The target was Ribonuclease Y.

Target sequence: MSAQTEAILQKVKELAVLPQVVHQVLELTNNPNANARDLERVISIDQGMSARVLNTVNSAYYGLPRKIASIKDAVVLLGFKTIRNLAMTASMFDLFVGKTDRQNLRRGKWWRHAIDTGLCARLIASQVDGVSPDEAYTAGLLHDIGKPLLDRYGGAPYEQVEEWVHQGISELEAEREVFGCDHTEVGREVGLHWGFPEKLVEAIGEHHAEEQGAWQDARLVAVVILANRLAHILRQSNVPDDWWFYLPGWLLETLHLTPQQLHSLYLGCEAEIHSSPIATLGR

Starting binder sequence: MELEKVKRKVRNRANSLPFVVEFFGLLRKYFEELGEETGDKEKAMEEFEKIAQKFNDLDAEDRKDYLVELFEEYLPLFPDVKEYFESQ

Predicted structure:
């Protein structure tokens, strides 16, 4: 690791403070015994998060028979996992966008991609043995966290990366030229500093891998890689039914997904991304 | 956009699913039209399938070189790749 890389990673670790509410919501994701009371307690710490979750729950999308005013009632009506995922998403919004720059178009696009990737990762994981859909959602949501951190704390405007990319340089290489490290290195190091589980840190750090690595949780990493690619291709029109043919063979071998499952996942992810109100959280 | 800049972008996008799907979509269309013009659709599509299968069989690094080779051979199919890269 170069001296420049060590310096920027140290700076980002010192400046990027994880809010306690985010830490506590992550603990709920990892606790199989967590219940509605635990979730309500964590969410109530942050009054803004409570309001965002309840406003989303009360949206027309869920079709509730009446407006509700409590997280406990939300859990009764929609289920613990649904409300936990809304809370997770709400807790991460300020890390991506920041409270003082809510109109930043770049950070807004990163936020939308984070949500889309989380939604896709959850659905993919439901078809993959040994991968928790909730852990996959979290990993997908957080996979690009290094980008807003570089933009805020990297010492240069992120648009300089975009200028290099416009000239034909890869995004990872452009980030290294501008900042001295790429967003996967930042995400890994900050995730370690924040005390994230090793498999989450690994998924964040390896989501651009072109070859299979010696990973603690190869299936989780593979889920996030596929989710990221699927989230990107879903923005195209006229995607052919055999889009999955061009995925790396090692990725498909790791996931054990059939062509029929991949087709079903494409349609399911498309529906989730376009219909779910979760993308409006934090607005 | 300079040809060398476009080739660099093609190389850097060889493992991007959206780009590859679009690239091979254009290439498939070329071979479909060739089959109509020559009257031998089966032969034209066999050639496309060989190309697609070769790409599928390559590892990530070799895909980069092969995609640039395909771009150079079929350059007229991609008269303004600049718009595609700017839309990403």
């Amino acid at each position: 690791m170069s001296a420049q890389t060590e310096a920027i990673l140290q700076k980002v670790k010192e400046l990027a403070v994880l809010p306690q509410v985010v830490h506590q919501v992550l603990e709920l994701t990892n606790n199989p015994n967590a219940n509605a009371r635990d979730l309500e307690r964590v969410i109530s710490i942050d009054q803004g998060m409570s309001a965002r979750v309840l406003n989303t729950v009360n949206s027309a999308y869920y079709g509730l028979p009446r407006k509700i005013a409590s997280i406990k009632d939300a859990v009764v009506l929609l289920g613990f996992k649904t409300i936990r995922n809304l809370a997770m998403t709400a807790s991460m919004f300020d890390l991506f966008v920041g409270k003082t720059d809510r109109q930043n178009l770049r950070r807004g696009k990163w936020w939308r991609h984070a949500i889309d990737t989380g939604l896709c990762a959850r659905l993919i994981a439901s078809q993959v043995d040994g991968v928790s859909p909730d852990e996959a959602y979290t990993a997908g949501l957080l996979h690009d966290i290094g980008k807003p951190l570089l933009d805020r704390y990297g010492g240069a405007p992120y648009e300089q990366v975009e200028e290099w990319v416009h000239q034909g340089i890869s995004e990872l290489e452009a980030e290294r030229e501008v900042f001295g490290c790429d967003h996967t290195e930042v995400g890994r190091e900050v995730g370690l500093h924040w005390g994230f589980p090793e498999k989450l840190v690994e998924a964040i750090g390896e989501h651009h891998a072109e070859e299979q690595g010696a990973w603690q949780d190869a299936r989780l990493v593979a889920v996030v890689i596929l989710a990221n690619r699927l989230a990107h291709i879903l923005r195209q029109s006229n995607v052919p039914d055999d889009w999955w043919f061009y995925l790396p063979g090692w990725l498909l071998e790791t996931l054990h997904l059939t062509p029929q499952q991949l087709h079903s996942l494409y349609l399911g992810c498309e529906a989730e991304i376009h219909s779910s109100p979760i993308a409006t959280l934090g607005r | 956009m300079e040809l060398e800049k476009v080739k660099r972008k093609v190389r850097n996008r060889a493992n991007s699913l959206p780009f590859v799907v679009e690239f091979f979509g254009l290439l498939r269309k070329y071979f479909e039209e060739l089959g109509e013009e020559t009257g031998d659709k089966e032969k034209a599509m066999e050639e496309f399938e060989k190309i697609a299968q070769k790409f599928n069989d390559l590892d990530a690094e070799d895909r980069k070189d092969y995609l640039v080779e395909l771009f150079e051979e079929y350059l007229p199919l991609f008269p303004d790749v600049k718009e595609y890269f700017e839309s990403q």

All structures and outcomes here are computational: a prediction, rather than an assay, decided each verdict.

## Round 1: N12T, V20F, N56V

Introduced into the starting binder, N12T, V20F and N56V were a large setback for predicted binding. Binder N12 had hydrogen-bonded to the backbone of target G168, while V20 and N56 had rested against target Y246 and F245, respectively. The variant could not be placed reliably on the target, and no single swap could be blamed. The starting design remained the baseline.

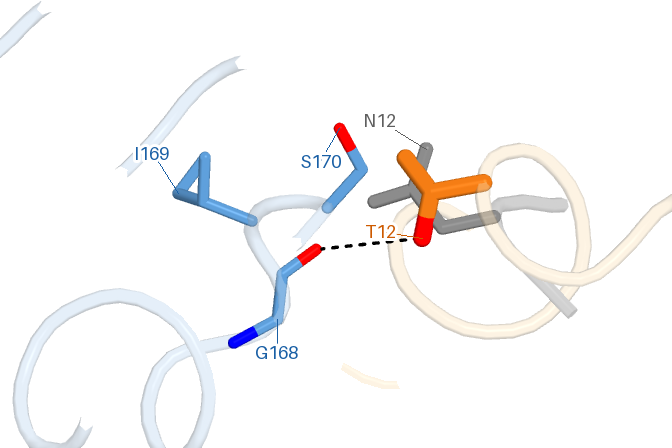
N12T is shown beside target G168, I169 and S170, with the old side chain gray, the new one orange and target residues blue. Each close-up shows one of several predicted models, with close polar atoms joined by dashes; the text goes by what most predictions agree on, which may be fewer bonds.

## Round 2: P18V, N56E, R63I

P18V, N56E and R63I, applied to the baseline, yielded a much looser predicted binder and were discarded. Binder P18 had nestled against target H232, I233 and Q236, and R63 had hydrogen-bonded to the backbone of target Y246. An isoleucine side chain cannot make that bond, and valine lacks proline's rigid ring, but without a dependable model of the complex these explanations remained tentative.

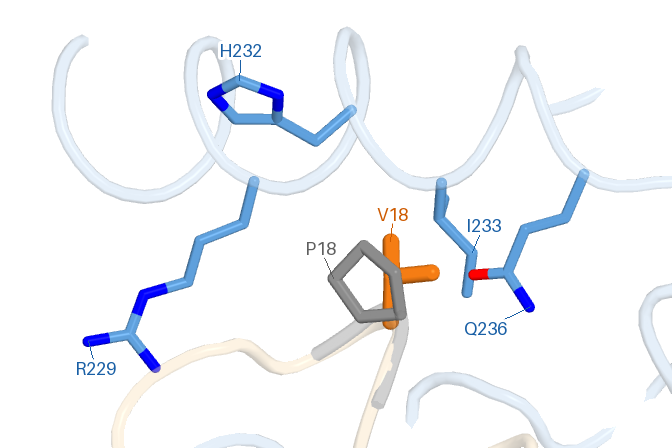
P18V is overlaid on the earlier pose, beside target R229, H232, I233 and Q236.

## Round 3: K5E, Q53E, N56E

Introducing K5E, Q53E and N56E was predicted to lower binding sharply, and the baseline stood. Binder K5 had lain against target Q167, while N56 and, marginally, Q53 had touched target F245. No clear binding mode emerged, possibly because the added carboxylates were poorly suited to an aromatic surface.

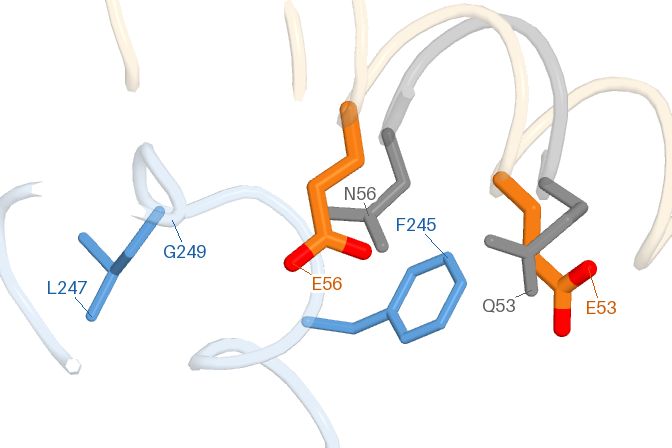
N56E and Q53E are shown with target F245, L247 and G249.

## Round 4: L17Q, F19E, F48Y

Together, L17Q, F19E and F48Y were a severe setback for modelled binding and were dropped. Binder L17 had occupied a largely hydrophobic pocket formed by target R229, I233, W243, Y246 and L247, whereas F19 and F48 had made little or no target contact. The variant's placement was uncertain. Polar glutamine plausibly suited the pocket badly, although the other swaps might have disturbed the binder's fold.

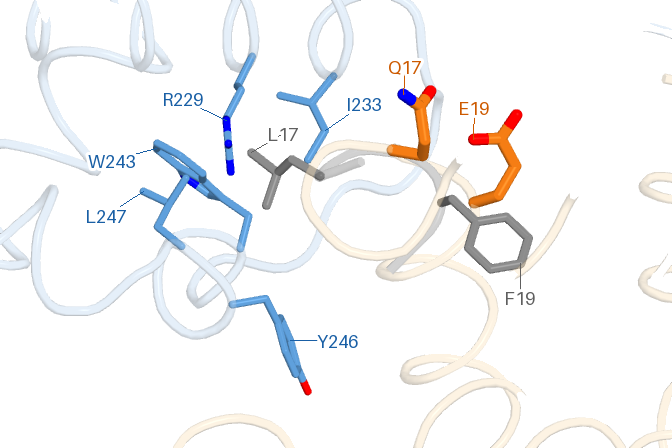
L17Q and F19E are overlaid on the earlier pose, with target R229, I233, W243, Y246 and L247.

## Round 5: A60S

A60S yielded a binder predicted to be about equivalent to the baseline, and was not retained. The alanine, in a binder loop, had touched target E210 and made a backbone hydrogen bond to target E211. Serine kept both contacts and added hydrogen bonds to these glutamates, perhaps gaining little because such bonds merely replace those made with water.

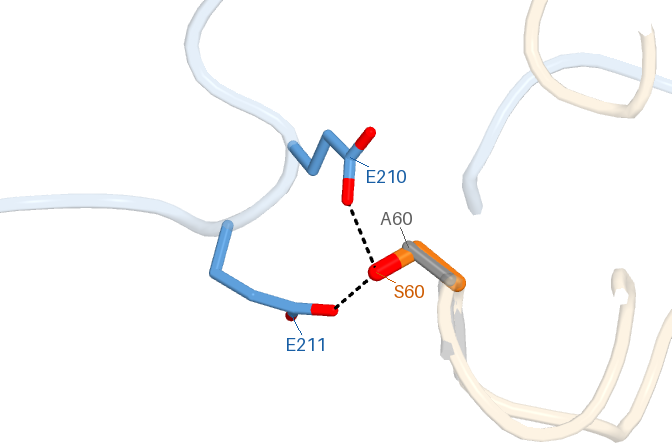
A60S is shown beside target E210 and E211.

## Round 6: K5E, S16P, L17F

Introducing K5E, S16P and L17F greatly lowered computed binding, leaving the baseline in place. The swaps reversed a charge beside target Q167, stiffened a binder loop position that had no steady target contact, and enlarged the residue in the hydrophobic pocket. No trustworthy complex was obtained, and their effects could not be separated.

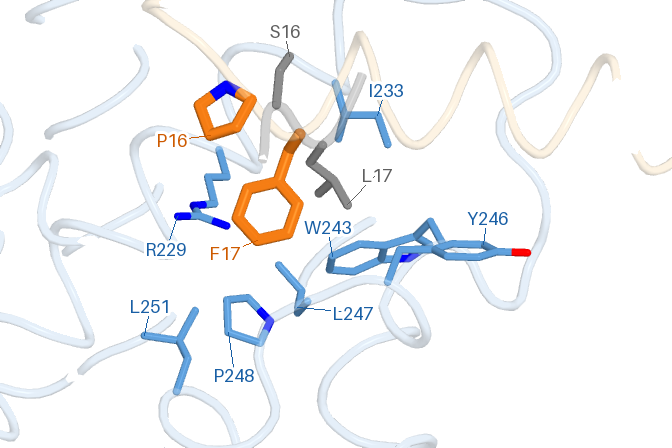
L17F and S16P are overlaid on the earlier pose, with target residues including I233, W243, Y246 and L247.

## Round 7: P18M, V21L, N56M

Introduced into the baseline, P18M, V21L and N56M were a major setback for predicted binding and were rejected. On the binder's second helix, V21 had fitted against target I233, P240 and W243, close to the site of P18. The variant found no convincing orientation, so longer side chains may have crowded this region, though the change beside target F245 could also have mattered.

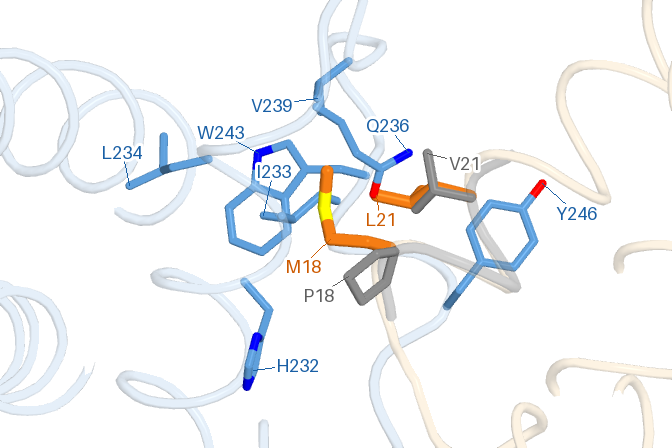
V21L and P18M are overlaid on the earlier pose, with target residues including H232, I233, Q236 and W243.

## Round 8: K5I, K9F, G25S

K5I, K9F and G25S yielded a tighter predicted binder, which became the baseline. On the binder's first helix, I5 kept the contact with target Q167, and F9 still covered target G168 but lost lysine's hydrogen bond to the backbone of target H166. Binder S25 made no lasting target contact. Nonpolar side chains may have suited this patch, or serine may have steadied the second helix relative to glycine; neither effect was isolated.

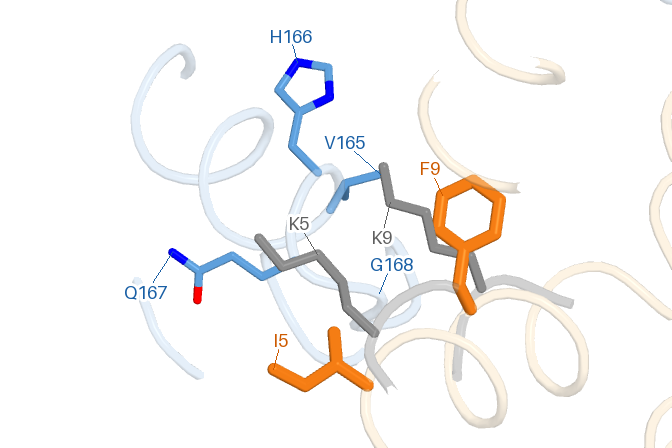
K9F and K5I are shown with target V165, H166, Q167 and G168.

## Round 9: E2S, D59N, L70I

Introducing E2S, D59N and L70I raised predicted binding, and all three were carried forward. Binder D59 had sat near the like charge of target E211, so neutral asparagine plausibly relieved a repulsion. Positions 2 and 70 had no steady target contact before or after, but could have acted indirectly. Elsewhere, binder R13 gained a hydrogen bond to the backbone of target G168, and A60 lost its bond to target E211.

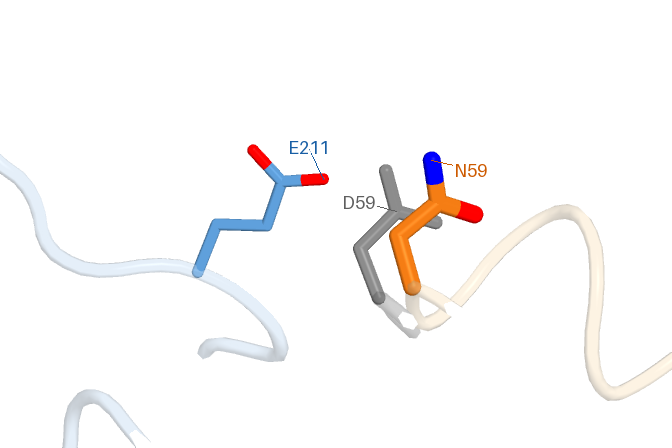
D59N is shown beside target E211.

## Round 10: L3K

Introduced into the new baseline, L3K was a neutral change for modelled binding and was not kept. Neither leucine nor lysine engaged the target from this first-helix position, consistent with the lack of effect.

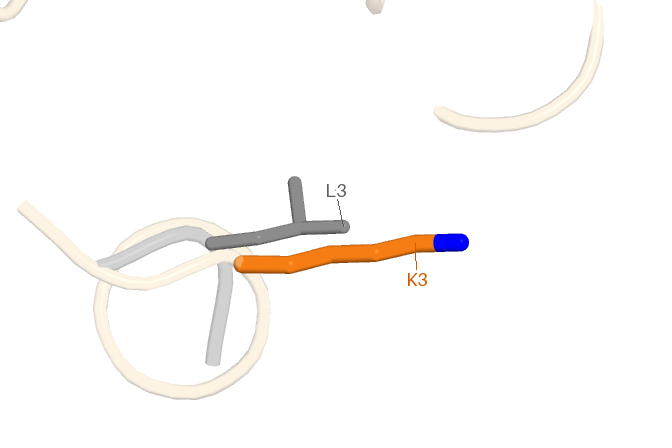
L3K is shown with no target residue near enough to be drawn.

## Round 11: F9M

F9M yielded a binder of about the same expected affinity, so F9 stayed. Methionine preserved the contact with target G168 and also reached target H166, while binder R13 lost its hydrogen bond to G168 and binder E61 approached the like charge of target E210. An aromatic ring therefore seemed dispensable here.

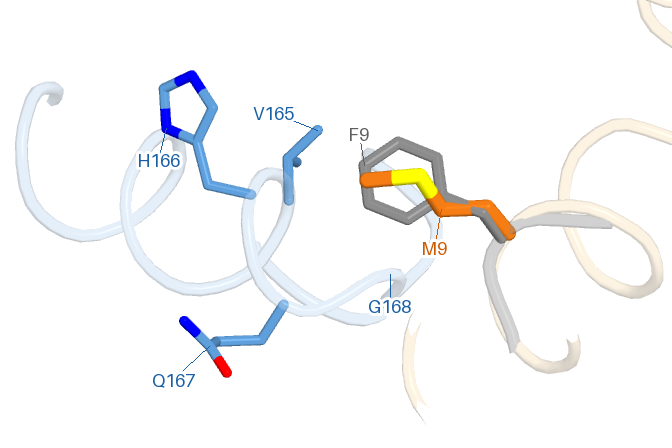
F9M is shown with target V165, H166, Q167 and G168.

## Round 12: R8G

Introducing R8G lowered predicted binding, and the arginine was retained. It had hydrogen-bonded to the backbone of target Q167 and lain along target G168 and I169, whereas glycine only grazed G168. Losing these contacts probably explained the decline, perhaps together with glycine's tendency to destabilize helices.

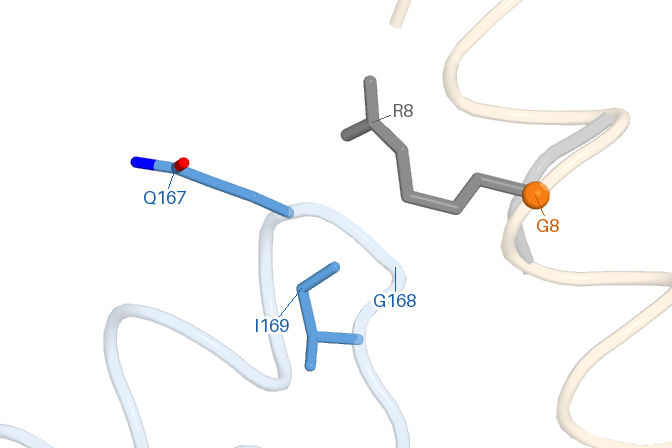
R8G is shown beside target Q167, G168 and I169.

## Round 13: L17F

Introduced alone, L17F was an improvement for predicted binding and entered the baseline. Phenylalanine met the same target residues as leucine (R229, I233, W243, Y246 and L247), and its larger ring probably filled the partly aromatic pocket better. Binder S25 gained a hydrogen bond to the backbone of target N238, and R28 regained a salt bridge with target D242, while binder F55, A60 and R63 lost contacts. The loss in round 6 thus probably arose from K5E, S16P or the different sequence context.

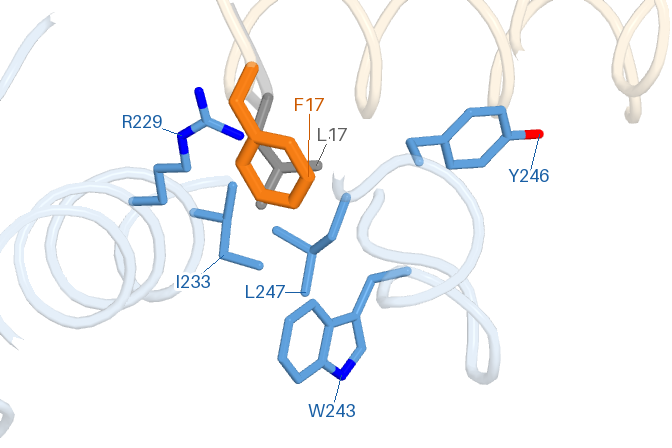
L17F is shown among target R229, I233, W243, Y246 and L247.

## Round 14: N15R, F17Y, P18S

N15R, F17Y and P18S, applied to this baseline, yielded a looser predicted binder and were set aside. Binder R15 added a salt bridge with target E210, and Y17 exchanged packing against target W243 for a hydrogen bond to its backbone. Binder S18 lost proline's close fit to target H232 and its backbone bond to target Q236, and the first helix also lost contacts. The new polar interactions apparently did not compensate.

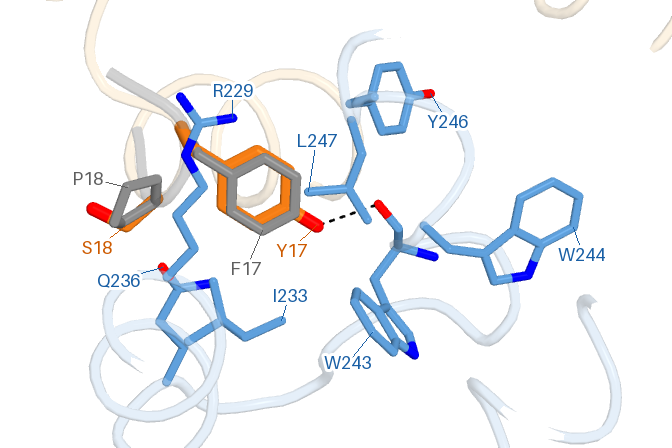
F17Y and P18S are shown with target residues including I233, Q236, W243 and Y246.

## Round 15: N15R, V20L, F24V

Introducing N15R, V20L and F24V lowered computed binding steeply, and the baseline was unchanged. Binder R15 touched target E210 without forming a salt bridge. Binder V20 and F24 had both pressed against target Y246; L20 scarcely reached it, and V24 met it with a much smaller side chain. Poorer packing around this tyrosine was a plausible cause, although first-helix contacts were lost too.

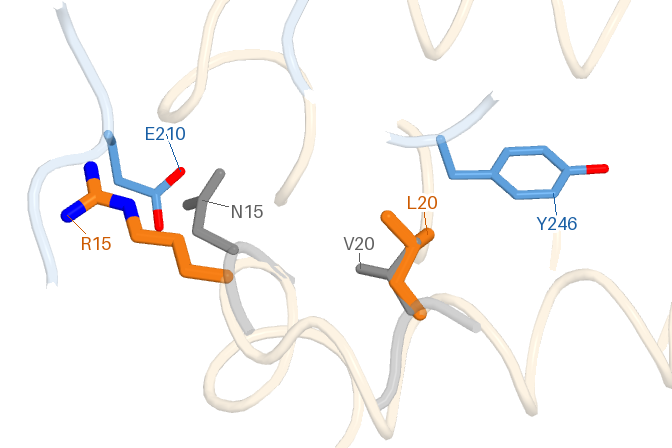
N15R and V20L are shown with target E210 and Y246.

## What the predictions favored

The best design came from round 13 and was predicted to bind far better than the start. It carried E2S, K5I, K9F, L17F, G25S, D59N and L70I.

Final binder sequence: MSLEIVKRFVRNRANSFPFVVEFFSLLRKYFEELGEETGDKEKAMEEFEKIAQKFNDLNAEDRKDYLVEIFEEYLPLFPDVKEYFESQ

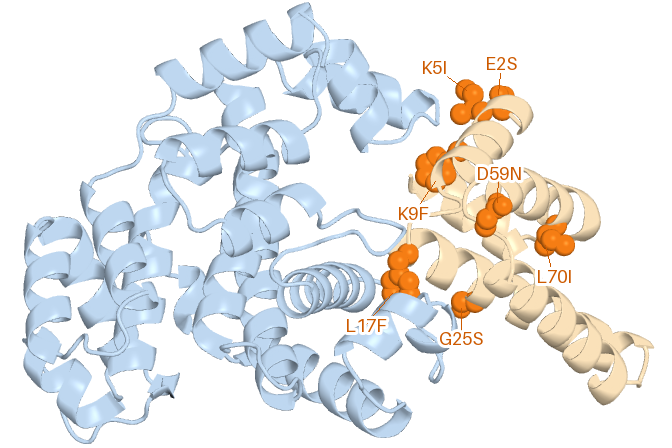
The final complex is shown with the target pale blue, the binder pale orange and side chains that differ from the start as orange spheres.

The predictions favored a hydrophobic anchor at binder position 17, with phenylalanine preferred to leucine in the target pocket around I233, W243 and Y246. Around it, the best design kept compact P18 and V21 against the target's H232–I233 stretch, V20 and aromatic F24 against target Y246, and neutral N56 against target F245. Every variant that altered these surrounding positions lost predicted affinity, although none tested a single swap.

At the target's Q167–G168 patch, the predictions favored a long hydrogen-bond donor, arginine, over glycine at binder position 8, and accepted isoleucine at 5 and phenylalanine or methionine at 9. More tentatively, they favored a neutral residue at 59 near target E211, and argued against polar side chains in the pocket or acids facing target Q167 and F245. Extra hydrogen bonds at the rim did not by themselves improve predicted binding.